Side-chain preferences of a minibinder against a DUF427 protein

A tryptophan, accompanied by several tyrosines, marks the binding site examined here on the DUF427 domain-containing protein of an unclassified Marinomonas. All structures and outcomes below are computed predictions, with no affinity measurements behind them.

Target sequence: MLKKAPGFIDNPLHKIVITPSNTTAKVSYEGHVIAMSSHLLILDEAGLSKVVYIPVKDIKMSLLAENQHKTYCPYKGHASYWSLMLEKKTIENLAWGYKSPFLECESLINHLAFYQNKVEIELIG

Starting minibinder: SRARAQEQPGGRALIELDGRPYWEVDAELGERLIARLRRLPDTSPVRELRELIARVVREYRAQ

Structure prediction before any mutation:
């Protein structure tokens, strides 16, 4: 069972809203399509820029490799990171996700987000 | 009191005060917070927080 996020005890004004969206997102790097989905989650958090999360089933996971980098958020949980593995090139830490997020963010399970400055993200329609 | 920044995904940072979480910031929010902090008296805690957030904004923009 997922645990409640401890961060809201210390900062109850921190807001996270996760909203489904049927907008199509296409994620690519130098012409390589990494993901394409119309079943997005949009994370809107505490005045931050919105983040697009894409279900893993719509991501070409064979192009990605999880690395050892981890970070911790007291609102969302432990983040894992993935690198893009191309034949002659590795782009490190271009995606992240929460394998076991805190309860308030449980919908993020099996979703990844991508660094907007490392990939091309196109929102269509 | 000590302000520290911990890395978060997506070019964000978690700002902690005295070991407790305070704000999660990205470059856009960081710029707005810096502008608001400049309107406060220039005390040491305000200046330290402003400088920490400015570092986060620079790191995000350098990516």
């Amino acid at each position: 069972m997922l645990k409640k996020a401890p961060g809201f005890i210390d900062n109850p004004l921190h807001k996270i809203v996760i909203t489904p969206s049927n907008t199509t997102a296409k994620v690519s790097y130098e012409g390589h399509v990494i993901a394409m989905s119309s079943h997005l989650l949009i994370l809107d958090e505490a005045g931050l820029s919105k983040v697009v999360y894409i279900p893993v089933k719509d991501i070409k996971m064979s192009l990605l490799a999880e690395n050892q980098h981890k970070t911790y958020c007291p609102y969302k949980g432990h983040a894992s990171y993935w690198s893009l593995m191309l034949e002659k090139k590795t782009i490190e830490n271009l995606a992240w996700g929460y394998k076991s997020p805190f309860l308030e963010c449980e919908s993020l399970i099996n979703h990844l987000a991508f660094y907007q400055n490392k990939v091309e993200i196109e929102l269509i329609g | 009191s000590r302000a520290r920044a911990q890395e978060q995904p997506g070019g964000r940072a978690l700002i902690e005060l005295d070991g407790r979480p305070y704000w999660e910031v990205d470059a856009e929010l960081g710029e707005r917070l810096i502008a608001r902090l400049r309107r406060l008296p220039d005390t040491s805690p305000v200046r330290e927080l402003r400088e920490l957030i400015a570092r986060v904004v620079r790191e995000y923009r350098a990516q």

The 63-residue binder meets the target mainly through its strands and adjoining loops. Each trial is compared with the template, the best design so far. Substituted residues always belong to the binder, and the partners they touch to the target.

Trial 1 combines G10D and A27S. G10, in a loop, hydrogen-bonds through its backbone to Y115, while A27 has no lasting partner. The change is predicted to hurt binding. The aspartate keeps that bond and rests against W96, and the serine stays free. Placing a charge against an aromatic ring may be costly.

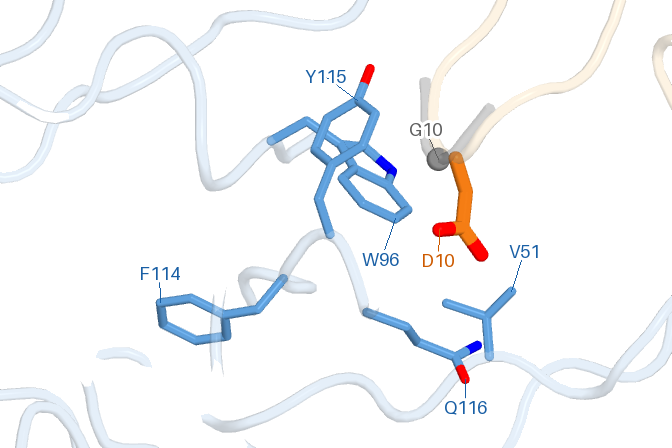
G10D near target W96 and Y115, with the old side chain gray, the new one orange and target residues blue. Only one of the repeated predictions is pictured each time, with dashes for its possible hydrogen bonds; the text follows the consensus of the predictions, so the two can differ.

Trial 2 introduces Q8I, P21G and D26L. Q8 bonds to the Y72 backbone and lies against C73, P21 rests on target D10 and P74, and D26 touches L48 and bonds to S49. The set amounts to a large downgrade in predicted binding. No reliable bound arrangement emerges, so the cause is unclear, though glycine could loosen the third strand.

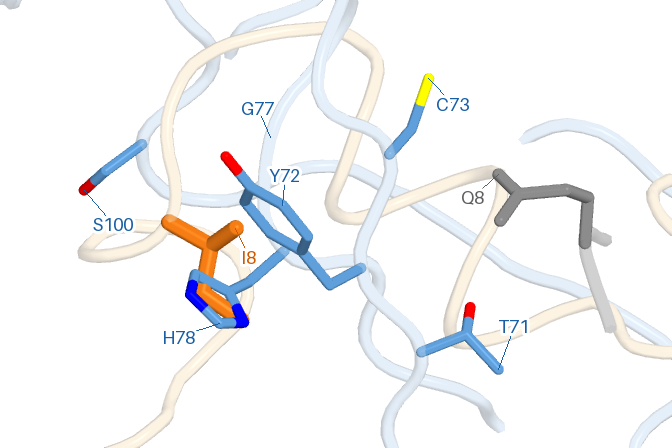
Q8I near target Y72 and C73, with the variant laid onto the template's pose.

Trial 3 pairs G10M, at the Y115 contact, with R12E. R12, on the second strand, forms a salt bridge with E45, lies along L48 and bonds to the S49 backbone, close to the like-charged K76. The pair greatly weakens predicted affinity. The binder cannot be placed with confidence; glutamate might repel E45, or methionine crowd the loop.

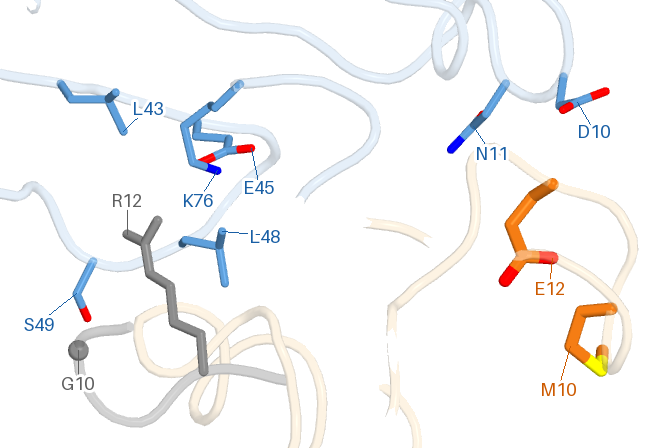
R12E and G10M, laid onto the template's pose, with target E45, L48 and S49.

Trial 4 tests R12Q and L14M, replacing the arginine at E45 and a leucine that leans on P74. Applied to the template, they strongly disfavor modelled binding. The pose is again uncertain. Glutamine lacks arginine's charge and reach, which may matter, but the methionine could also contribute.

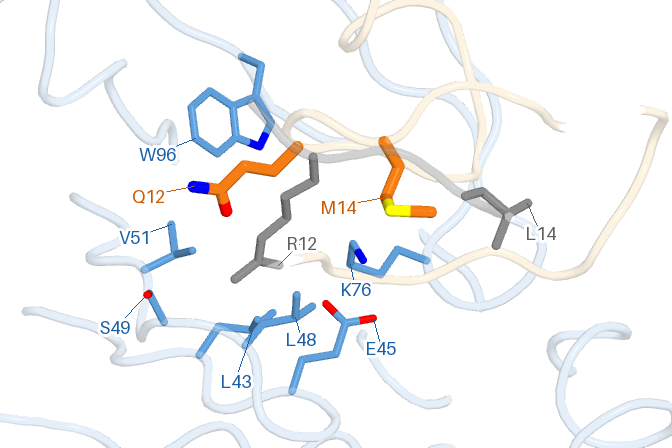
R12Q and L14M, laid onto the template's pose, near target E45 and L48.

Trial 5 makes G10D, W23M and E24L. G10 bonds to Y115, W23 has no stable partner, and E24 touches L48 and pairs with K76 while sitting near the acidic E45. The variant's computed affinity falls far below the template's. The binder shifts: M23 meets target H14, L24 finds no partner, and the aspartate lies against W96 near E45. Repulsion there, or loss of the tryptophan's support within the binder, may be responsible.

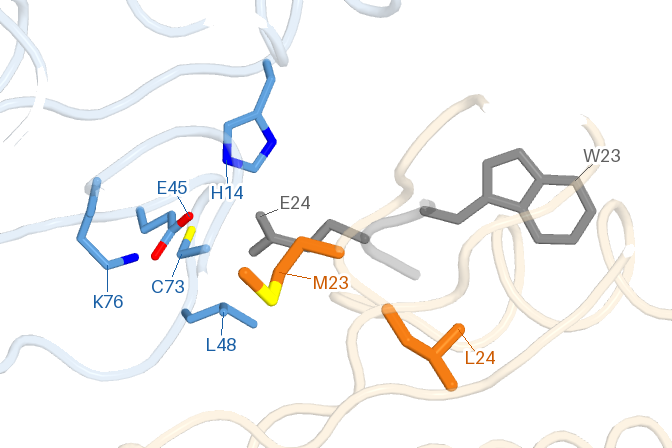
E24L and W23M near target H14, E45 and K76, with the old binder laid onto the new pose.

Trial 6 combines P9H and R12N. P9 nestles against Y81 and W96, and R12 reaches E45, L48 and S49. The change is expected to hurt binding severely. No dependable pose results. Proline's rigid ring suits aromatic surfaces and asparagine is short and uncharged, so either substitution could explain the loss.

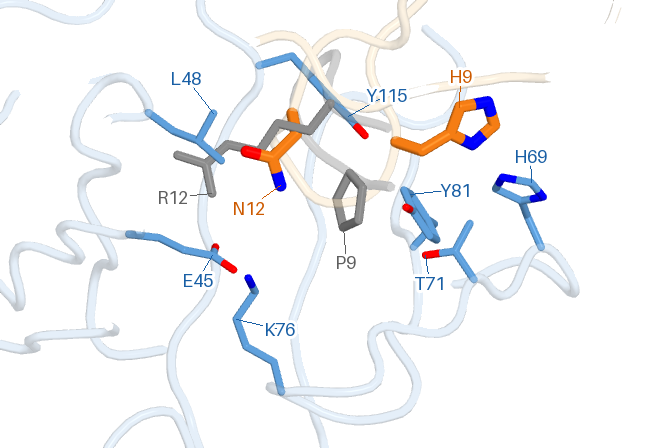
R12N and P9H with target E45, L48 and Y81.

Trial 7 introduces Y22W and E28Y. Y22 bonds through its backbone to target N11, and E28, on the first helix, bonds to S49. The pair counts as a predicted downgrade. W22 retains the backbone bond, but Y28 only grazes G47, and a bond from binder D26 to S49 disappears. The added bulk apparently buys no useful packing.

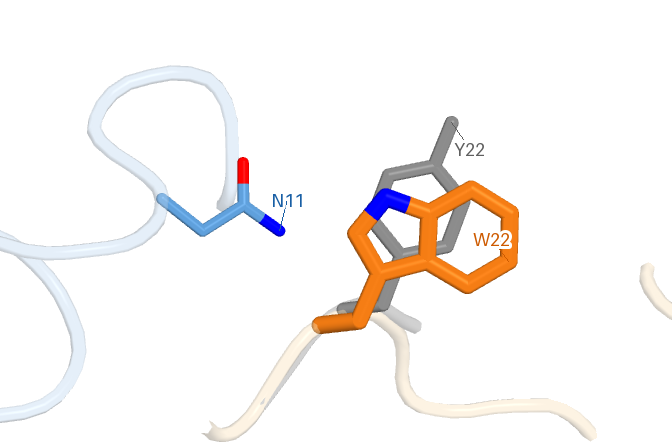
Y22W beside target N11.

Trial 8 tests E24I and E28N, replacing the glutamates that engage K76 and S49. These leave predicted affinity about as it is. I24 settles against target H14, L48 and Y75, while neither N28 nor binder D26 holds S49. Nonpolar packing and removal of a charge near E45 plausibly offset the lost polar contacts.

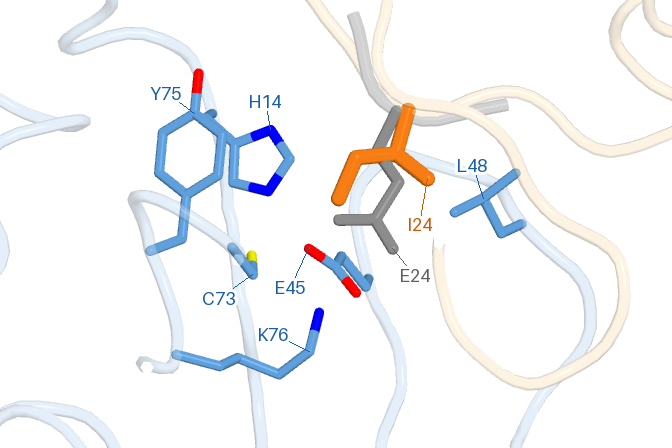
E24I among target H14, L48 and Y75.

Trial 9 makes L14A and E24A, shortening the side chains that meet P74 and, for E24, L48 and K76. On this template, they disfavor computed binding. A14 loses its partner and A24 only brushes L48, suggesting that alanine leaves these surfaces too bare.

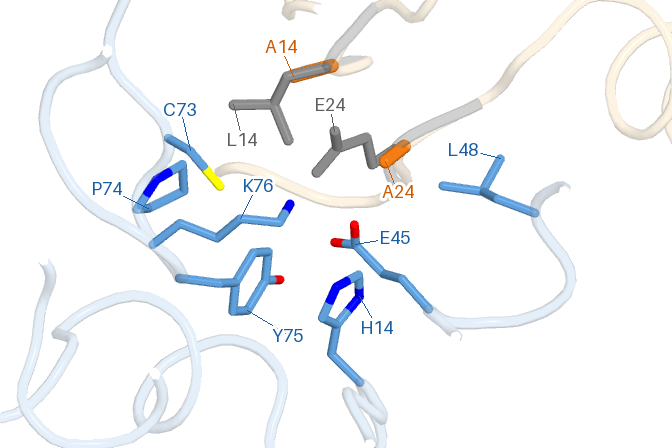
E24A and L14A near target L48, P74 and K76.

Trial 10 pairs E24M with L29R. E24 sits between E45 and K76, and both it and the helical L29 touch L48. The variant's predicted affinity rises above the template's. M24 packs against target H14 and L48, while R29 keeps the L48 contact and bonds to the A46 backbone; binder D26 releases S49. A flexible, uncharged chain probably suits position 24, although credit cannot be divided. Both substitutions enter the template.

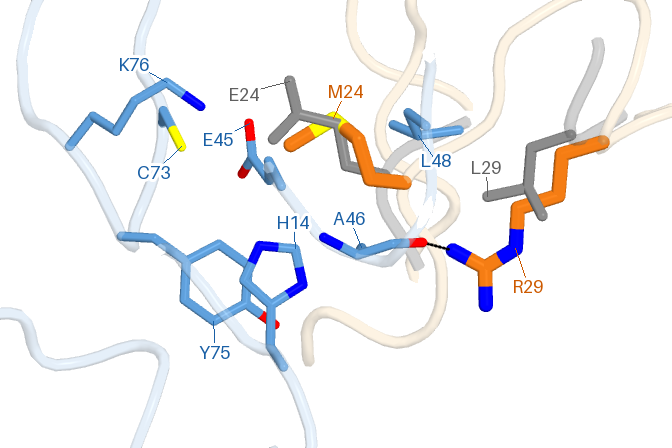
E24M and L29R with target H14, A46 and L48.

Trial 11 combines Q8H and P9V. Q8 engages Y72 and C73, and P9 spans Y81 and W96. The change is predicted to hurt binding badly. The pose moves, with H8 touching C73 and bonding to K76 instead of Y72, and V9 retaining only W96. Valine may fit the aromatic pair less well than proline.

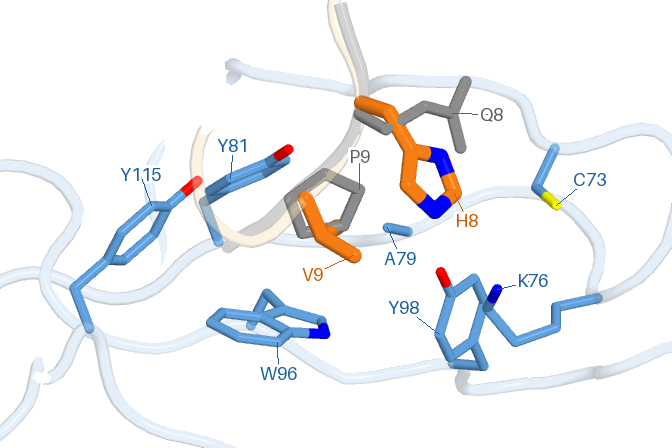
P9V and Q8H near target C73, K76, Y81 and W96.

Trial 12 introduces Q8S, at the Y72 and C73 contact, and V25A, where valine skims L48. Together they are a steep downgrade in modelled binding. S8 merely grazes Y81 and Y115, A25 has no partner, and binder P21 slips off target D10 and P74. Serine may be too small to cover C73, and alanine may weaken the strand.

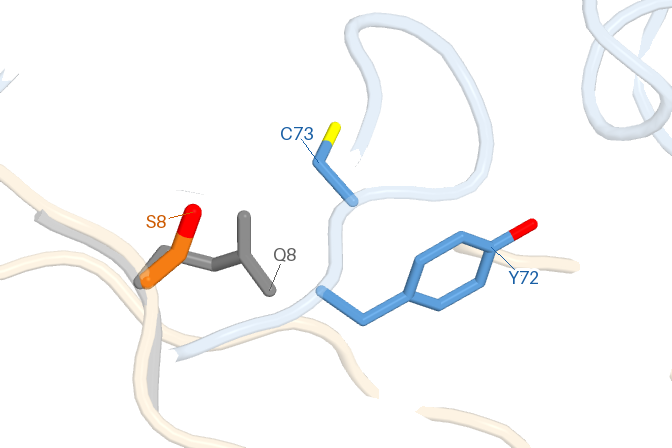
Q8S beside target Y72 and C73.

Trial 13 tests P21A and Y22F. P21 rests on target D10, P74 and Y75, and the Y22 backbone bonds to target N11. Predicted affinity stays roughly unchanged. A21 keeps only a faint contact with D10, while the F22 backbone bonds to N11 and Y75. Neither the proline ring nor the tyrosine hydroxyl seems essential.

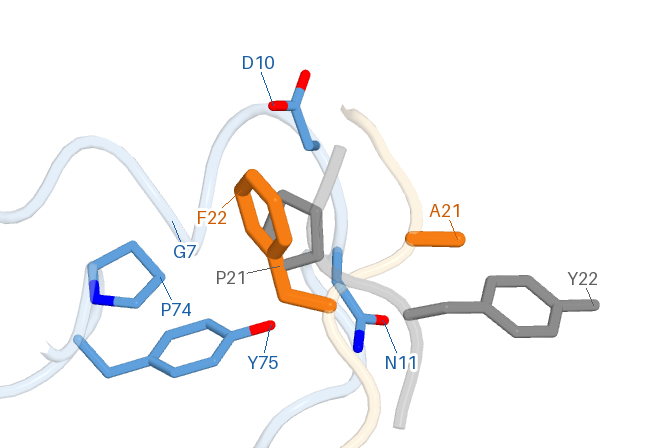
P21A and Y22F near target D10, N11 and Y75.

Trial 14 makes Q6I and G11D. Q6 has no regular partner, and G11, in the loop, lightly touches Y115. Applied to the template, they favor predicted binding. I6 remains free, whereas the aspartate lies against Y115 and bonds to N117, even as binder R12 loses its E45 salt bridge. The new loop contacts are the likeliest cause, though isoleucine may stabilize the first strand. Both are carried forward.

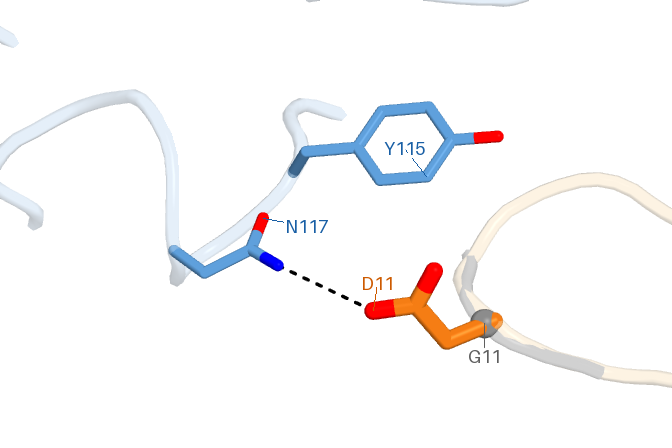
G11D with target Y115 and N117.

Trial 15 combines E16V, Y22L and E48A. Of these binder residues only Y22 holds the target, through its backbone bond to N11. The variant's computed affinity exceeds the template's. L22 keeps that bond, and V16 and A48 stay out of contact. Elsewhere, binder R12 regains E45, P21 meets Y75 and M24 meets E45, while R29 releases A46. The substituted residues' own contacts do not explain the gain, which may be indirect. All three join the template.

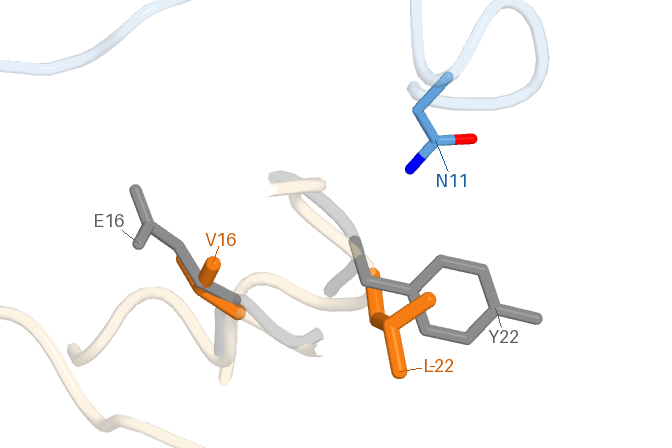
Y22L and E16V, with target N11.

Trial 16 pairs Q8I with R29V. Q8 engages Y72 and C73, and R29 lies on L48. The change is approximately neutral for predicted binding, and the template stands. I8 still covers C73 without the Y72 bond, and V29 still touches L48. Packing thus appears sufficient at both positions, and Q8I alone is unlikely to explain trial 2.

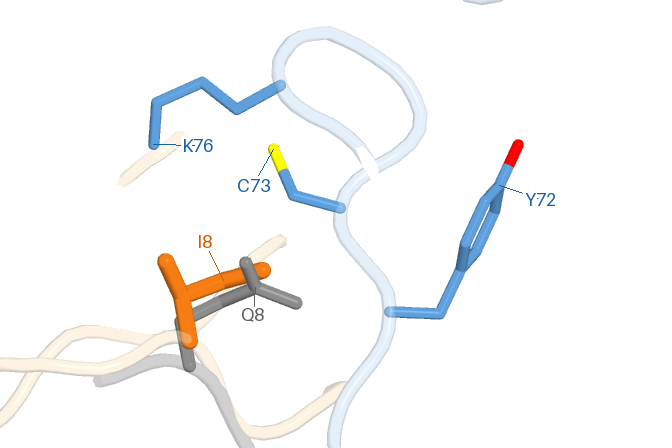
Q8I near target Y72, C73 and K76.

Trial 17 introduces E7I and R29K. E7 bonds to H69 and rests on T71, and R29 touches L48. These amount to a roughly neutral edit in the model, and are not retained. I7 only grazes T71, while K29 keeps L48 and bonds to the A46 backbone, perhaps compensating for the lost H69 bond.

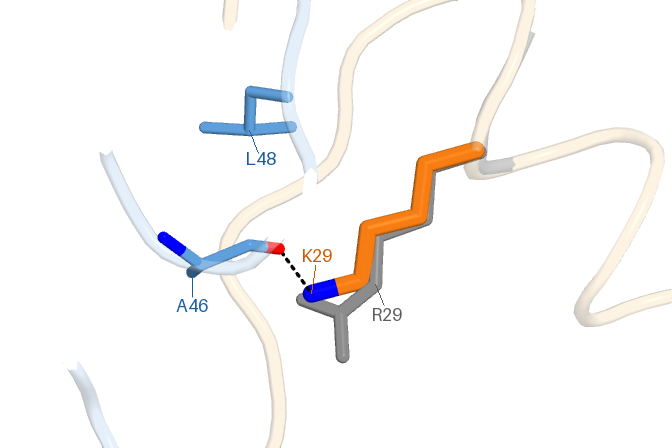
R29K beside target A46 and L48.

The best design is that of trial 15, carrying Q6I, G11D, E16V, Y22L, E24M, L29R and E48A. Its interface is confidently modelled, and its predicted binding is far better than the starting design's.

Final sequence: SRARAIEQPGDRALIVLDGRPLWMVDAERGERLIARLRRLPDTSPVRALRELIARVVREYRAQ

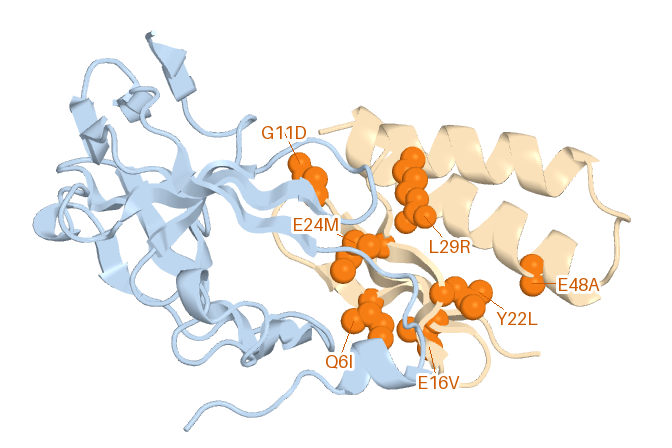
The final complex, with the target pale blue, the binder pale orange and side chains that differ from the start as orange spheres.

The predictions favor a binder whose first loop fits the target's aromatic patch: proline at 9 against Y81 and W96, glycine at 10 bonding to Y115, and aspartate at 11 reaching N117. They favor arginine at 12, across E45, L48 and S49; every replacement fares far worse, although none is tested alone and the salt bridge itself comes and goes. Binder position 8 suits glutamine or isoleucine against C73, position 14 leucine against P74, and position 24 methionine against L48. Position 22 contributes through its backbone, and position 29 accepts varied side chains that touch L48.

Judging from these combined substitutions, the changes to avoid are replacing P9, G10 or R12, putting serine or histidine at 8, trimming 14 and 24 to alanine, and enlarging 22 and 28 together.